# Side-chain replacements at a nanobody interface with a plasmid stabilization protein

A phenylalanine on one of the target's helices dominates the site considered here, meeting side chains from both CDR2 and CDR3 of a nanobody. The target is a plasmid stabilization system protein from Desulfovibrionaceae, and the binder is a VHH of 125 residues. All structures and changes in binding are computed, not measured.

Target sequence: MLIKWAESAHRDIAAILRYFIEIQEKDVGQHLVKRLFATVDILAEFPNSGRPGQVKGTRELVIPDQSYVLVYKVTDHVEIARVLHSRQRWP

Starting binder: QVQLVETGGGLVQTGGSLRLSCKASGRNLDLYSIGWFRQAPGKERDFVAKIIWIVDYTTYADSVKGRFTISRDNASNMVYLLMNNLKPEDTAVYYCAAGDWRVTSVYSPEYYDYWGQGTQVTVSS

Here is the predicted structure of the unmutated complex.
């Protein structure tokens, strides 16, 4: 199944990388984002792995051993809508 | 808006190694997945490996896993494909390609917008 990243999810990834650079933890940020990409690739085969999301029509997948949640939709493809820290407000 | 030039192809014996290079030039490489494809005579252009530039995230075709390594050098805008334990079935023209990383889990040439001219790799028995 095709994976598409919404512009908002792209900005979320960029913000995560920028944050870790700012706190001088660049390698931590890179490892986190690599795990996000690997987790998203799993959704191509198992798109319903996440729980039903708080926003109607979305699903949410918790990133293992991290405080991040992927918010996504499943149609004829998987669209990654947001990449949120678990302490961020959503919606 | 991305230009790609491959080098490093050649003739090598079975079991040998070769490293291909792709010079990427253009704006905002962070927006791209850079990949290698190959086309044997009479065959389709097949996915080999890709790297998402912004995070150095790599993916491989099953047929090359454990033998090939894709890497990048951010300072020089180079992408490399190190090919070890080469086999005659690896004989092909190898192409460097770039596509928008925001469309992932795709391995078909149609999702890549920019292409190099190709470099020949020939693996002799």

Numbering runs sequentially along each chain and follows no antibody scheme. In CDR2, the binder's I52, V55 and Y57 gather around that phenylalanine, F37, while I54 rests on target L17. In CDR3, W101 lies against target W5, H10 and F37, and the backbones of R102 and T104 hydrogen-bond to a target strand at W5 and I3. Each design is made from the best so far, called the reference, and its replacements are carried forward only if it improves on that reference.

## 1. R102Y

Binder R102 lies against target W5 and H10 and pairs with the W5 backbone. The predicted result of R102Y is essentially unaffected binding. Tyrosine keeps the backbone bond and adds a hydrogen bond to H10 but gives up the packing against W5, so gain and loss may cancel.

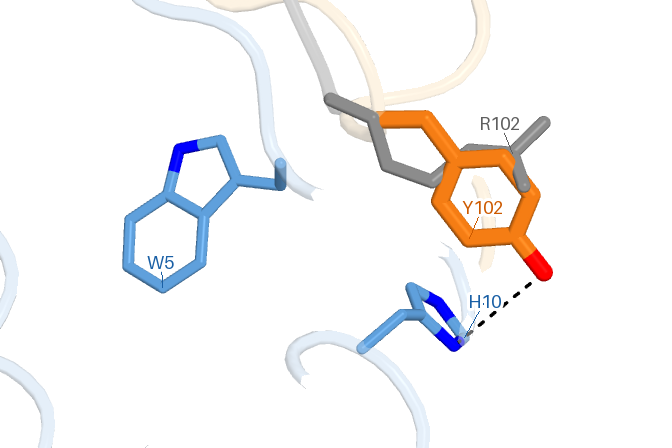
R102Y beside target W5 and H10, with the old side chain in gray, the new in orange and target residues in blue. Here and below, any dashes link polar atoms that lie close in one sampled model; a bond that most other predictions lack is treated as absent in the text.

## 2. Y57H/R102S

Binder Y57 covers target K34, F37, A38 and D41 and hydrogen-bonds to D41, while R102 meets W5 and H10. If Y57H/R102S were made, binding would probably be severely compromised. No reliable bound arrangement emerges. Shortening both side chains may weaken both loops' hold, although their shares cannot be separated.

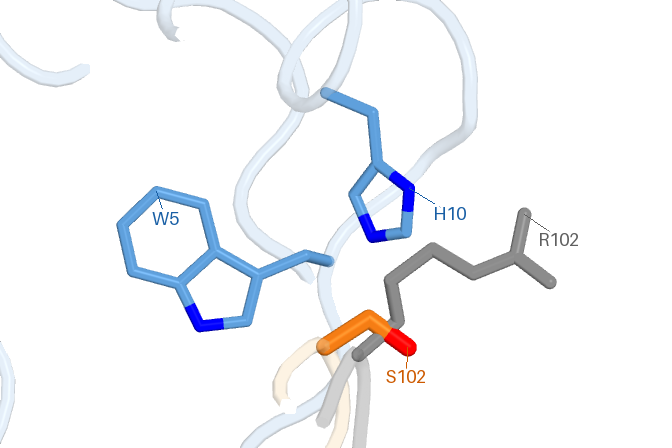
The R102S replacement with target W5 and H10.

## 3. Y57I

Isoleucine replaces binder Y57, which stretches along the target helix from K34 to D41. Variant Y57I behaves as a poorer binder in the prediction. The new residue still touches K34 and F37 but loses A38 and D41, including the hydrogen bond. A short hydrocarbon apparently cannot match the reach and polar tip of tyrosine.

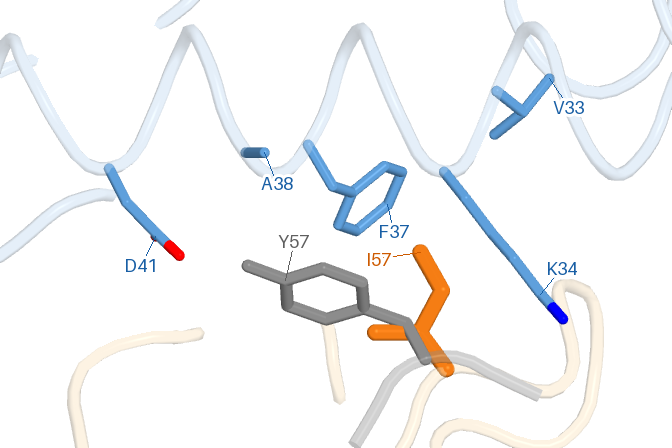
Y57I with target V33, K34, F37, A38 and D41.

## 4. I52R/Y57R

Binder I52 and Y57 both contact target F37, and Y57 also bonds to D41. With I52R/Y57R, the nanobody is expected to bind far less readily. Its position on the target becomes uncertain. Arginine could in principle pair with D41, but crowding positive charges around a hydrophobic patch, close to target K34, is likely to be costly.

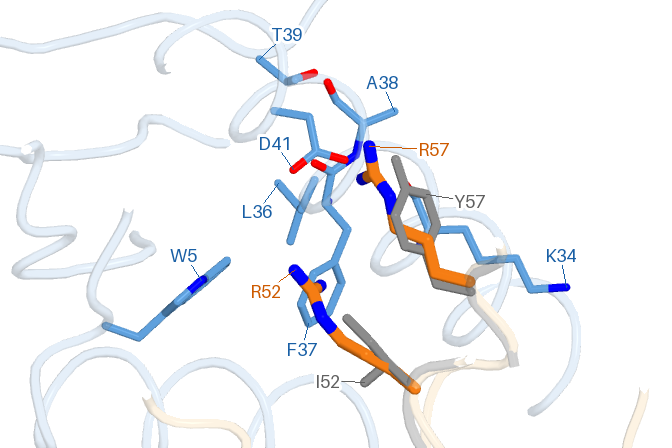
I52R/Y57R laid onto the reference pose, with target W5, K34, F37, A38 and D41 among the residues drawn.

## 5. V103L/T104L

Binder V103 touches target L2, and T104 shares a backbone hydrogen bond with target I3. On balance, V103L/T104L gives poorer predicted binding. Neither leucine holds a lasting contact with the target. The added bulk may push this part of CDR3 off the strand, though either replacement could be responsible.

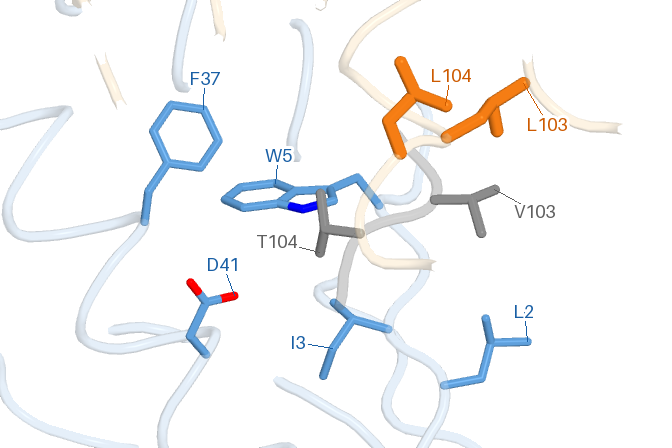
V103L/T104L with target L2, I3, W5, F37 and D41.

## 6. Y57W

Tryptophan takes the place of binder Y57, which lies on target F37 and bonds to D41. Were Y57W made, binding would probably suffer greatly. The modelled complex is too uncertain to assign contacts. Aromatic character alone seems insufficient, perhaps because the indole is wider and lacks the tyrosine hydroxyl.

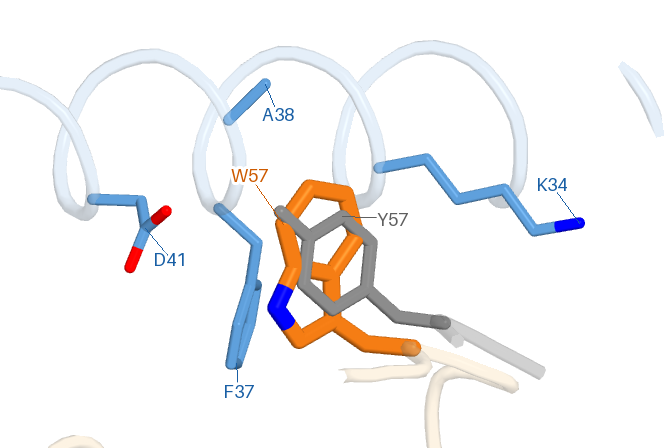
Y57W with target K34, F37, A38 and D41.

## 7. Y111H

Binder Y111, in CDR3, rests against target L2. Variant Y111H is computed to be roughly equivalent to the reference and is not retained. Histidine preserves the L2 contact, suggesting that a smaller, more polar ring can serve here.

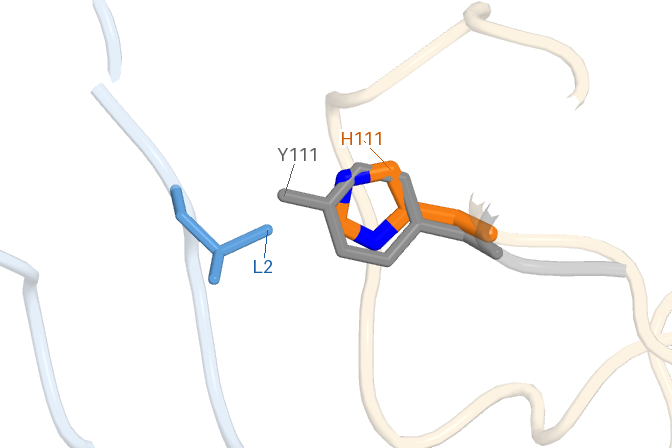
Y111H beside target L2.

## 8. T104V/V106G

Binder T104 pairs with the backbone of target I3, and V106 touches L2. Carrying T104V/V106G, the nanobody is predicted to bind less readily. No dependable placement is found. Valine exchanges a hydroxyl for a methyl group, while glycine removes a side chain and loosens the backbone; either could disturb the strand pairing.

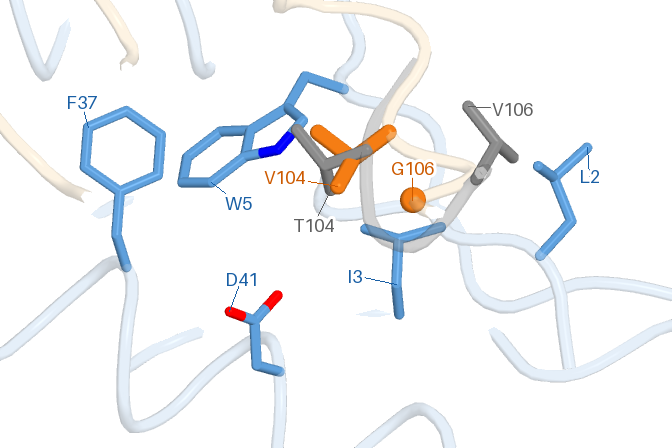
T104V/V106G with target L2, I3, W5, F37 and D41.

## 9. I52V/P109A

Binder I52 contacts target F37, whereas P109 in CDR3 has no persistent partner on the target. The predicted result of I52V/P109A is improved binding, and this design becomes the reference. V52 still meets F37, and A109 remains out of steady contact, so these contacts do not explain the gain. An easier fit beside F37 or a less constrained CDR3 is possible, but neither replacement is isolated.

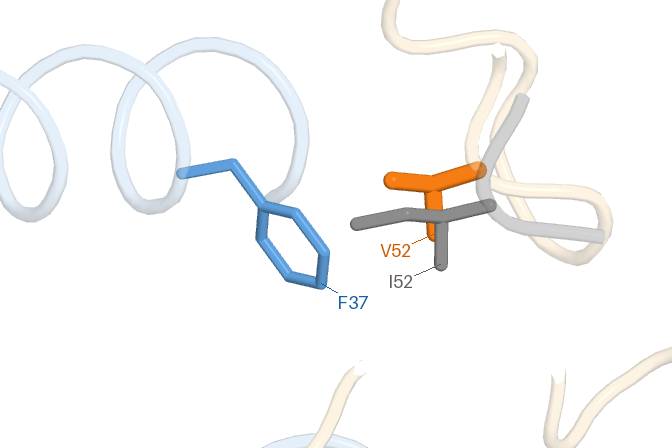
The I52V replacement beside target F37.

## 10. V55I/R102Y

In the new reference, binder V55 touches target L17 and V33, and R102 forms a salt bridge with E7 alongside its W5 and H10 contacts. If V55I/R102Y were introduced, binding would probably be sharply reduced. The model yields no trustworthy complex. The earlier neutrality of R102Y suggests crowding by isoleucine, but tyrosine now also forfeits a salt bridge, so the cause remains open.

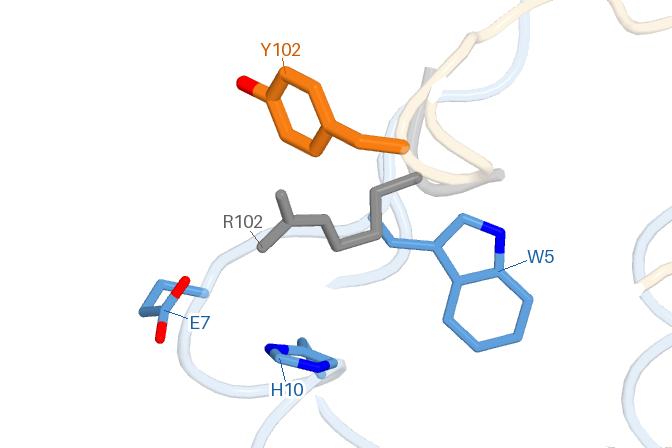
R102Y laid onto the reference pose, with target W5, E7 and H10.

## 11. Y57W/Y111F

Binder Y57 now packs against target K34, F37 and A38 and bonds to D41, while Y111 touches L2. Variant Y57W/Y111F is modelled as a severely compromised binder, with no well-defined bound position. Tryptophan is the likelier cause, since it is damaging alone and position 111 accepts another ring, histidine.

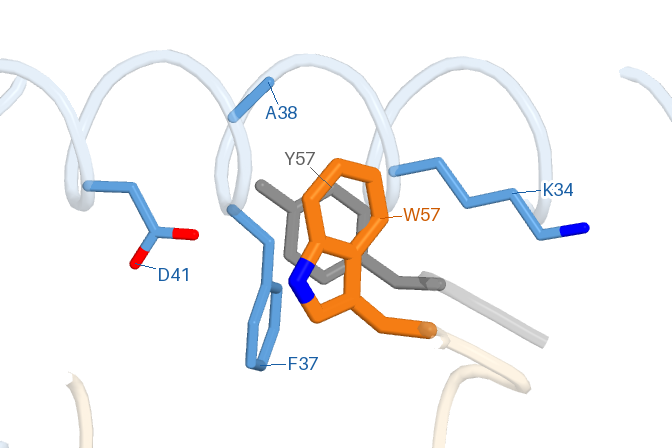
The Y57W replacement with target K34, F37, A38 and D41.

## 12. Y57L

Leucine replaces binder Y57, the ring that lies over target F37 and reaches D41. With Y57L, the nanobody is expected to engage the target much less readily. New contacts cannot be reliably identified. Like isoleucine, leucine supplies hydrophobic surface without a flat ring or a hydroxyl, which may account for the loss.

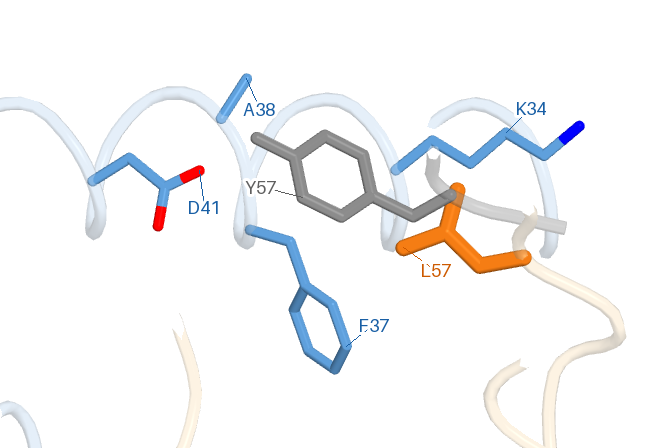
Y57L with target K34, F37, A38 and D41.

## 13. Y57E

Glutamate replaces binder Y57 between target K34 and D41. The computed verdict on Y57E is far poorer binding, and the binder's placement is unresolved. Although a carboxylate might attract K34, it would probably repel D41 and cover F37 poorly.

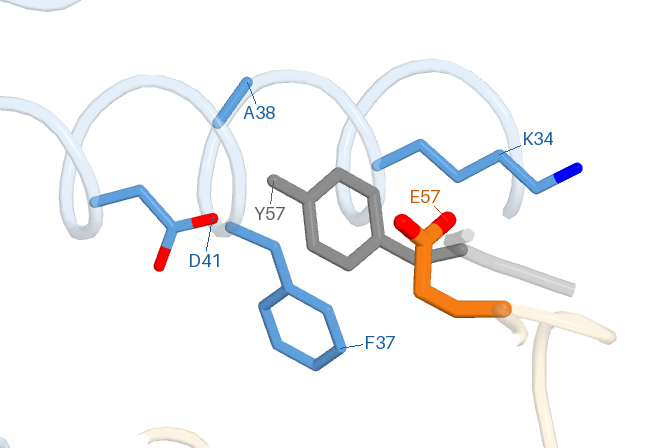
Y57E with target K34, F37, A38 and D41.

## 14. R102D/Y111H

Binder R102 engages target W5, H10 and E7, and Y111 contacts L2. If R102D/Y111H were made, binding would probably be greatly impaired. No convincing bound structure is obtained. Because Y111H alone is tolerated in the starting design, suspicion falls on aspartate, which is short and brings a negative charge near E7.

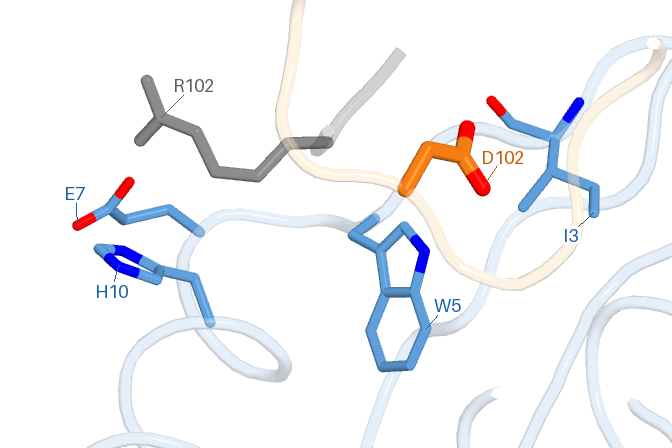
R102D laid onto the reference pose, with target I3, W5, E7 and H10.

## 15. Y57R/Y111L

This design replaces binder Y57, on the target helix around F37, and Y111, against target L2. Variant Y57R/Y111L behaves as a much weaker binder in the prediction, and its contacts are indeterminate. The result fits the other losses at position 57, though removing the ring at 111 may contribute.

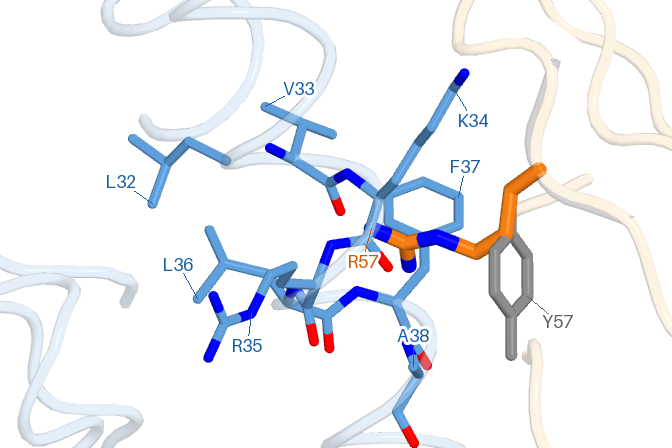
Y57R laid onto the reference pose, with target residues L32 through A38.

## 16. L31H

Binder L31, in CDR1, only grazes target H10. Bearing L31H, the nanobody is predicted to bind much as before, and the reference is unchanged. Histidine makes no sustained target contact, which implies that the glancing touch on H10 is dispensable.

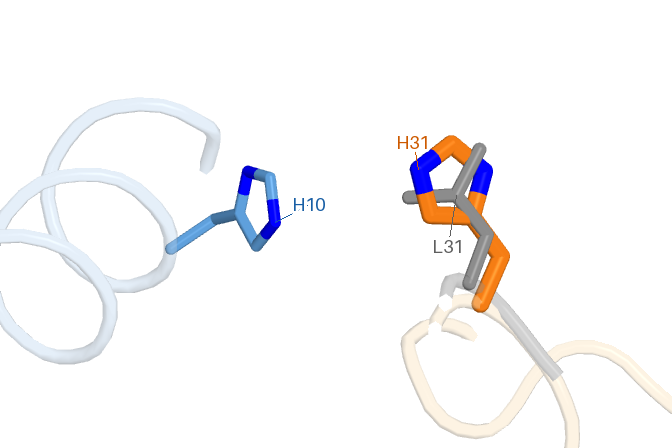
L31H near target H10.

## 17. D56W

Binder D56, in CDR2, makes marginal contact with target K34. The predicted consequence of D56W is poorer binding. Despite its size, tryptophan also does no more than brush K34, so the contacts offer little explanation. Aspartate may help by attracting the lysine or by supporting the shape of the loop.

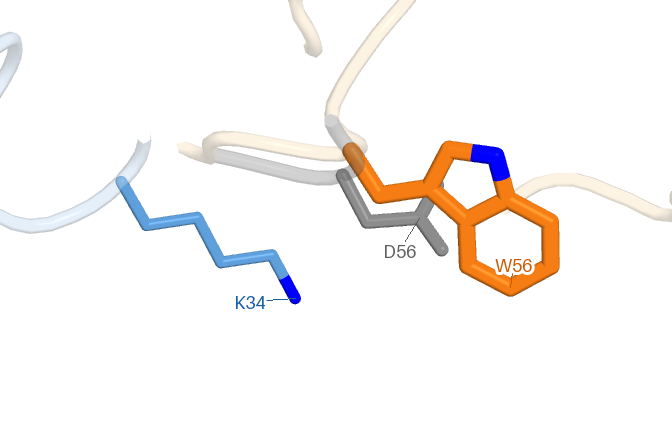
D56W near target K34.

## 18. T104S

Binder T104 holds target I3 through a backbone hydrogen bond, and serine removes only its methyl group. If T104S were made, binding would probably be greatly improved, so this design becomes the reference. S104 keeps the bond, and binder W101 gains contact with target I13. Losing the branch may let CDR3 settle more closely, consistent with the poorer results of designs containing leucine or valine here.

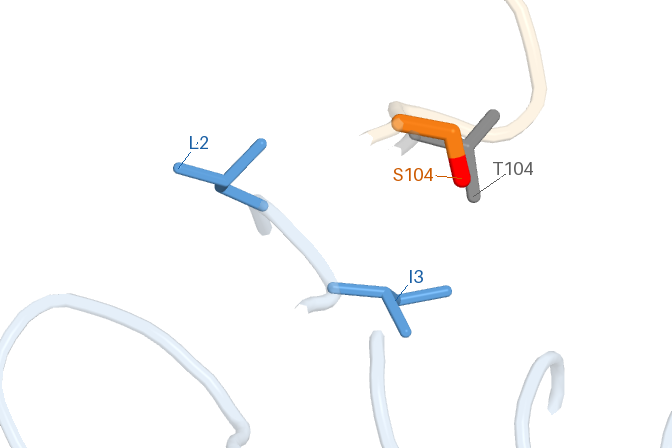
T104S with target L2 and I3.

## 19. L31S

Serine replaces binder L31, which lightly touches target H10. Variant L31S is computed to be a compromised binder and is set aside. Serine has no stable target contact, and binder W101 loses target I13. Since histidine is tolerated in the preceding reference, bulk at position 31 may matter mainly for supporting CDR3.

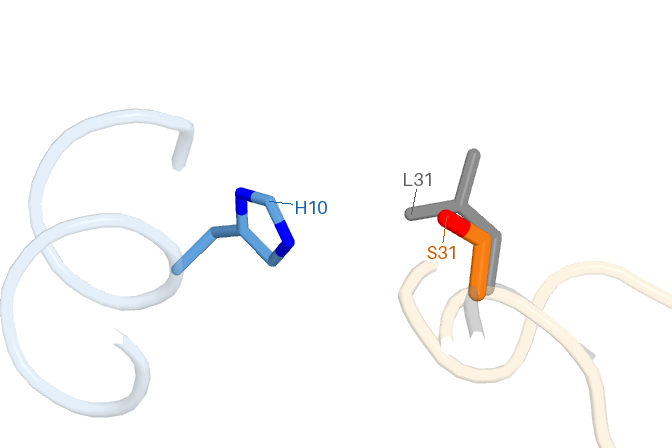
L31S near target H10.

## The resulting design and the preferences of the site

The best design is I52V/T104S/P109A, reached in design 18. Its predicted binding is far better than that of the starting nanobody, and its interface is modelled with confidence.

Final binder: QVQLVETGGGLVQTGGSLRLSCKASGRNLDLYSIGWFRQAPGKERDFVAKIVWIVDYTTYADSVKGRFTISRDNASNMVYLLMNNLKPEDTAVYYCAAGDWRVSSVYSAEYYDYWGQGTQVTVSS

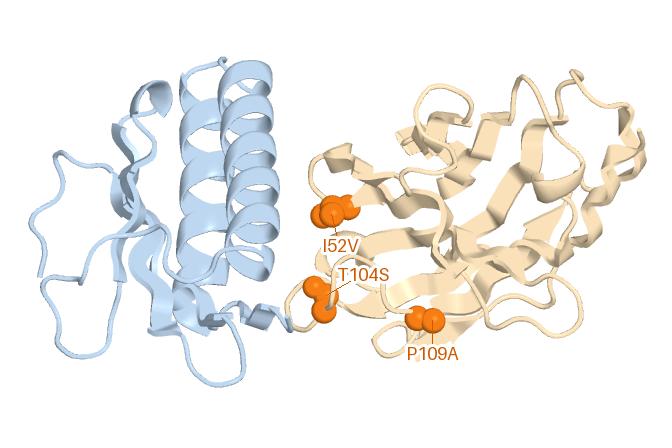
The whole final complex, with the target in pale blue, the binder in pale orange and side chains that differ from the start as orange spheres.

In CDR2, the predictions favor compact hydrophobic residues against the target helices: V52 on F37, I54 on L17, and V55 among L17, V33, K34 and F37. Their most consistent preference is for tyrosine at binder position 57, where it covers target F37 and A38 and hydrogen-bonds to D41. Every design that replaces it fares worse.

In CDR3, they favor backbone pairing with the target strand, from R102 to W5 and from a small, unbranched S104 to I3. Binder W101, which is never varied, spans target W5, H10, I13 and F37, while binder V103, V106 and Y111 meet K4, D41 and L2, respectively. Histidine is tolerated at 111, as is tyrosine at 102, at least in the starting design. Alanine at 109 is supported only together with V52.

The predictions argue against new charges around target F37, tryptophan at binder position 56 and serine at 31. On the less direct evidence of paired replacements, they also disfavor short polar or acidic residues at 102, added bulk at 55, 103 or 104, and glycine at 106.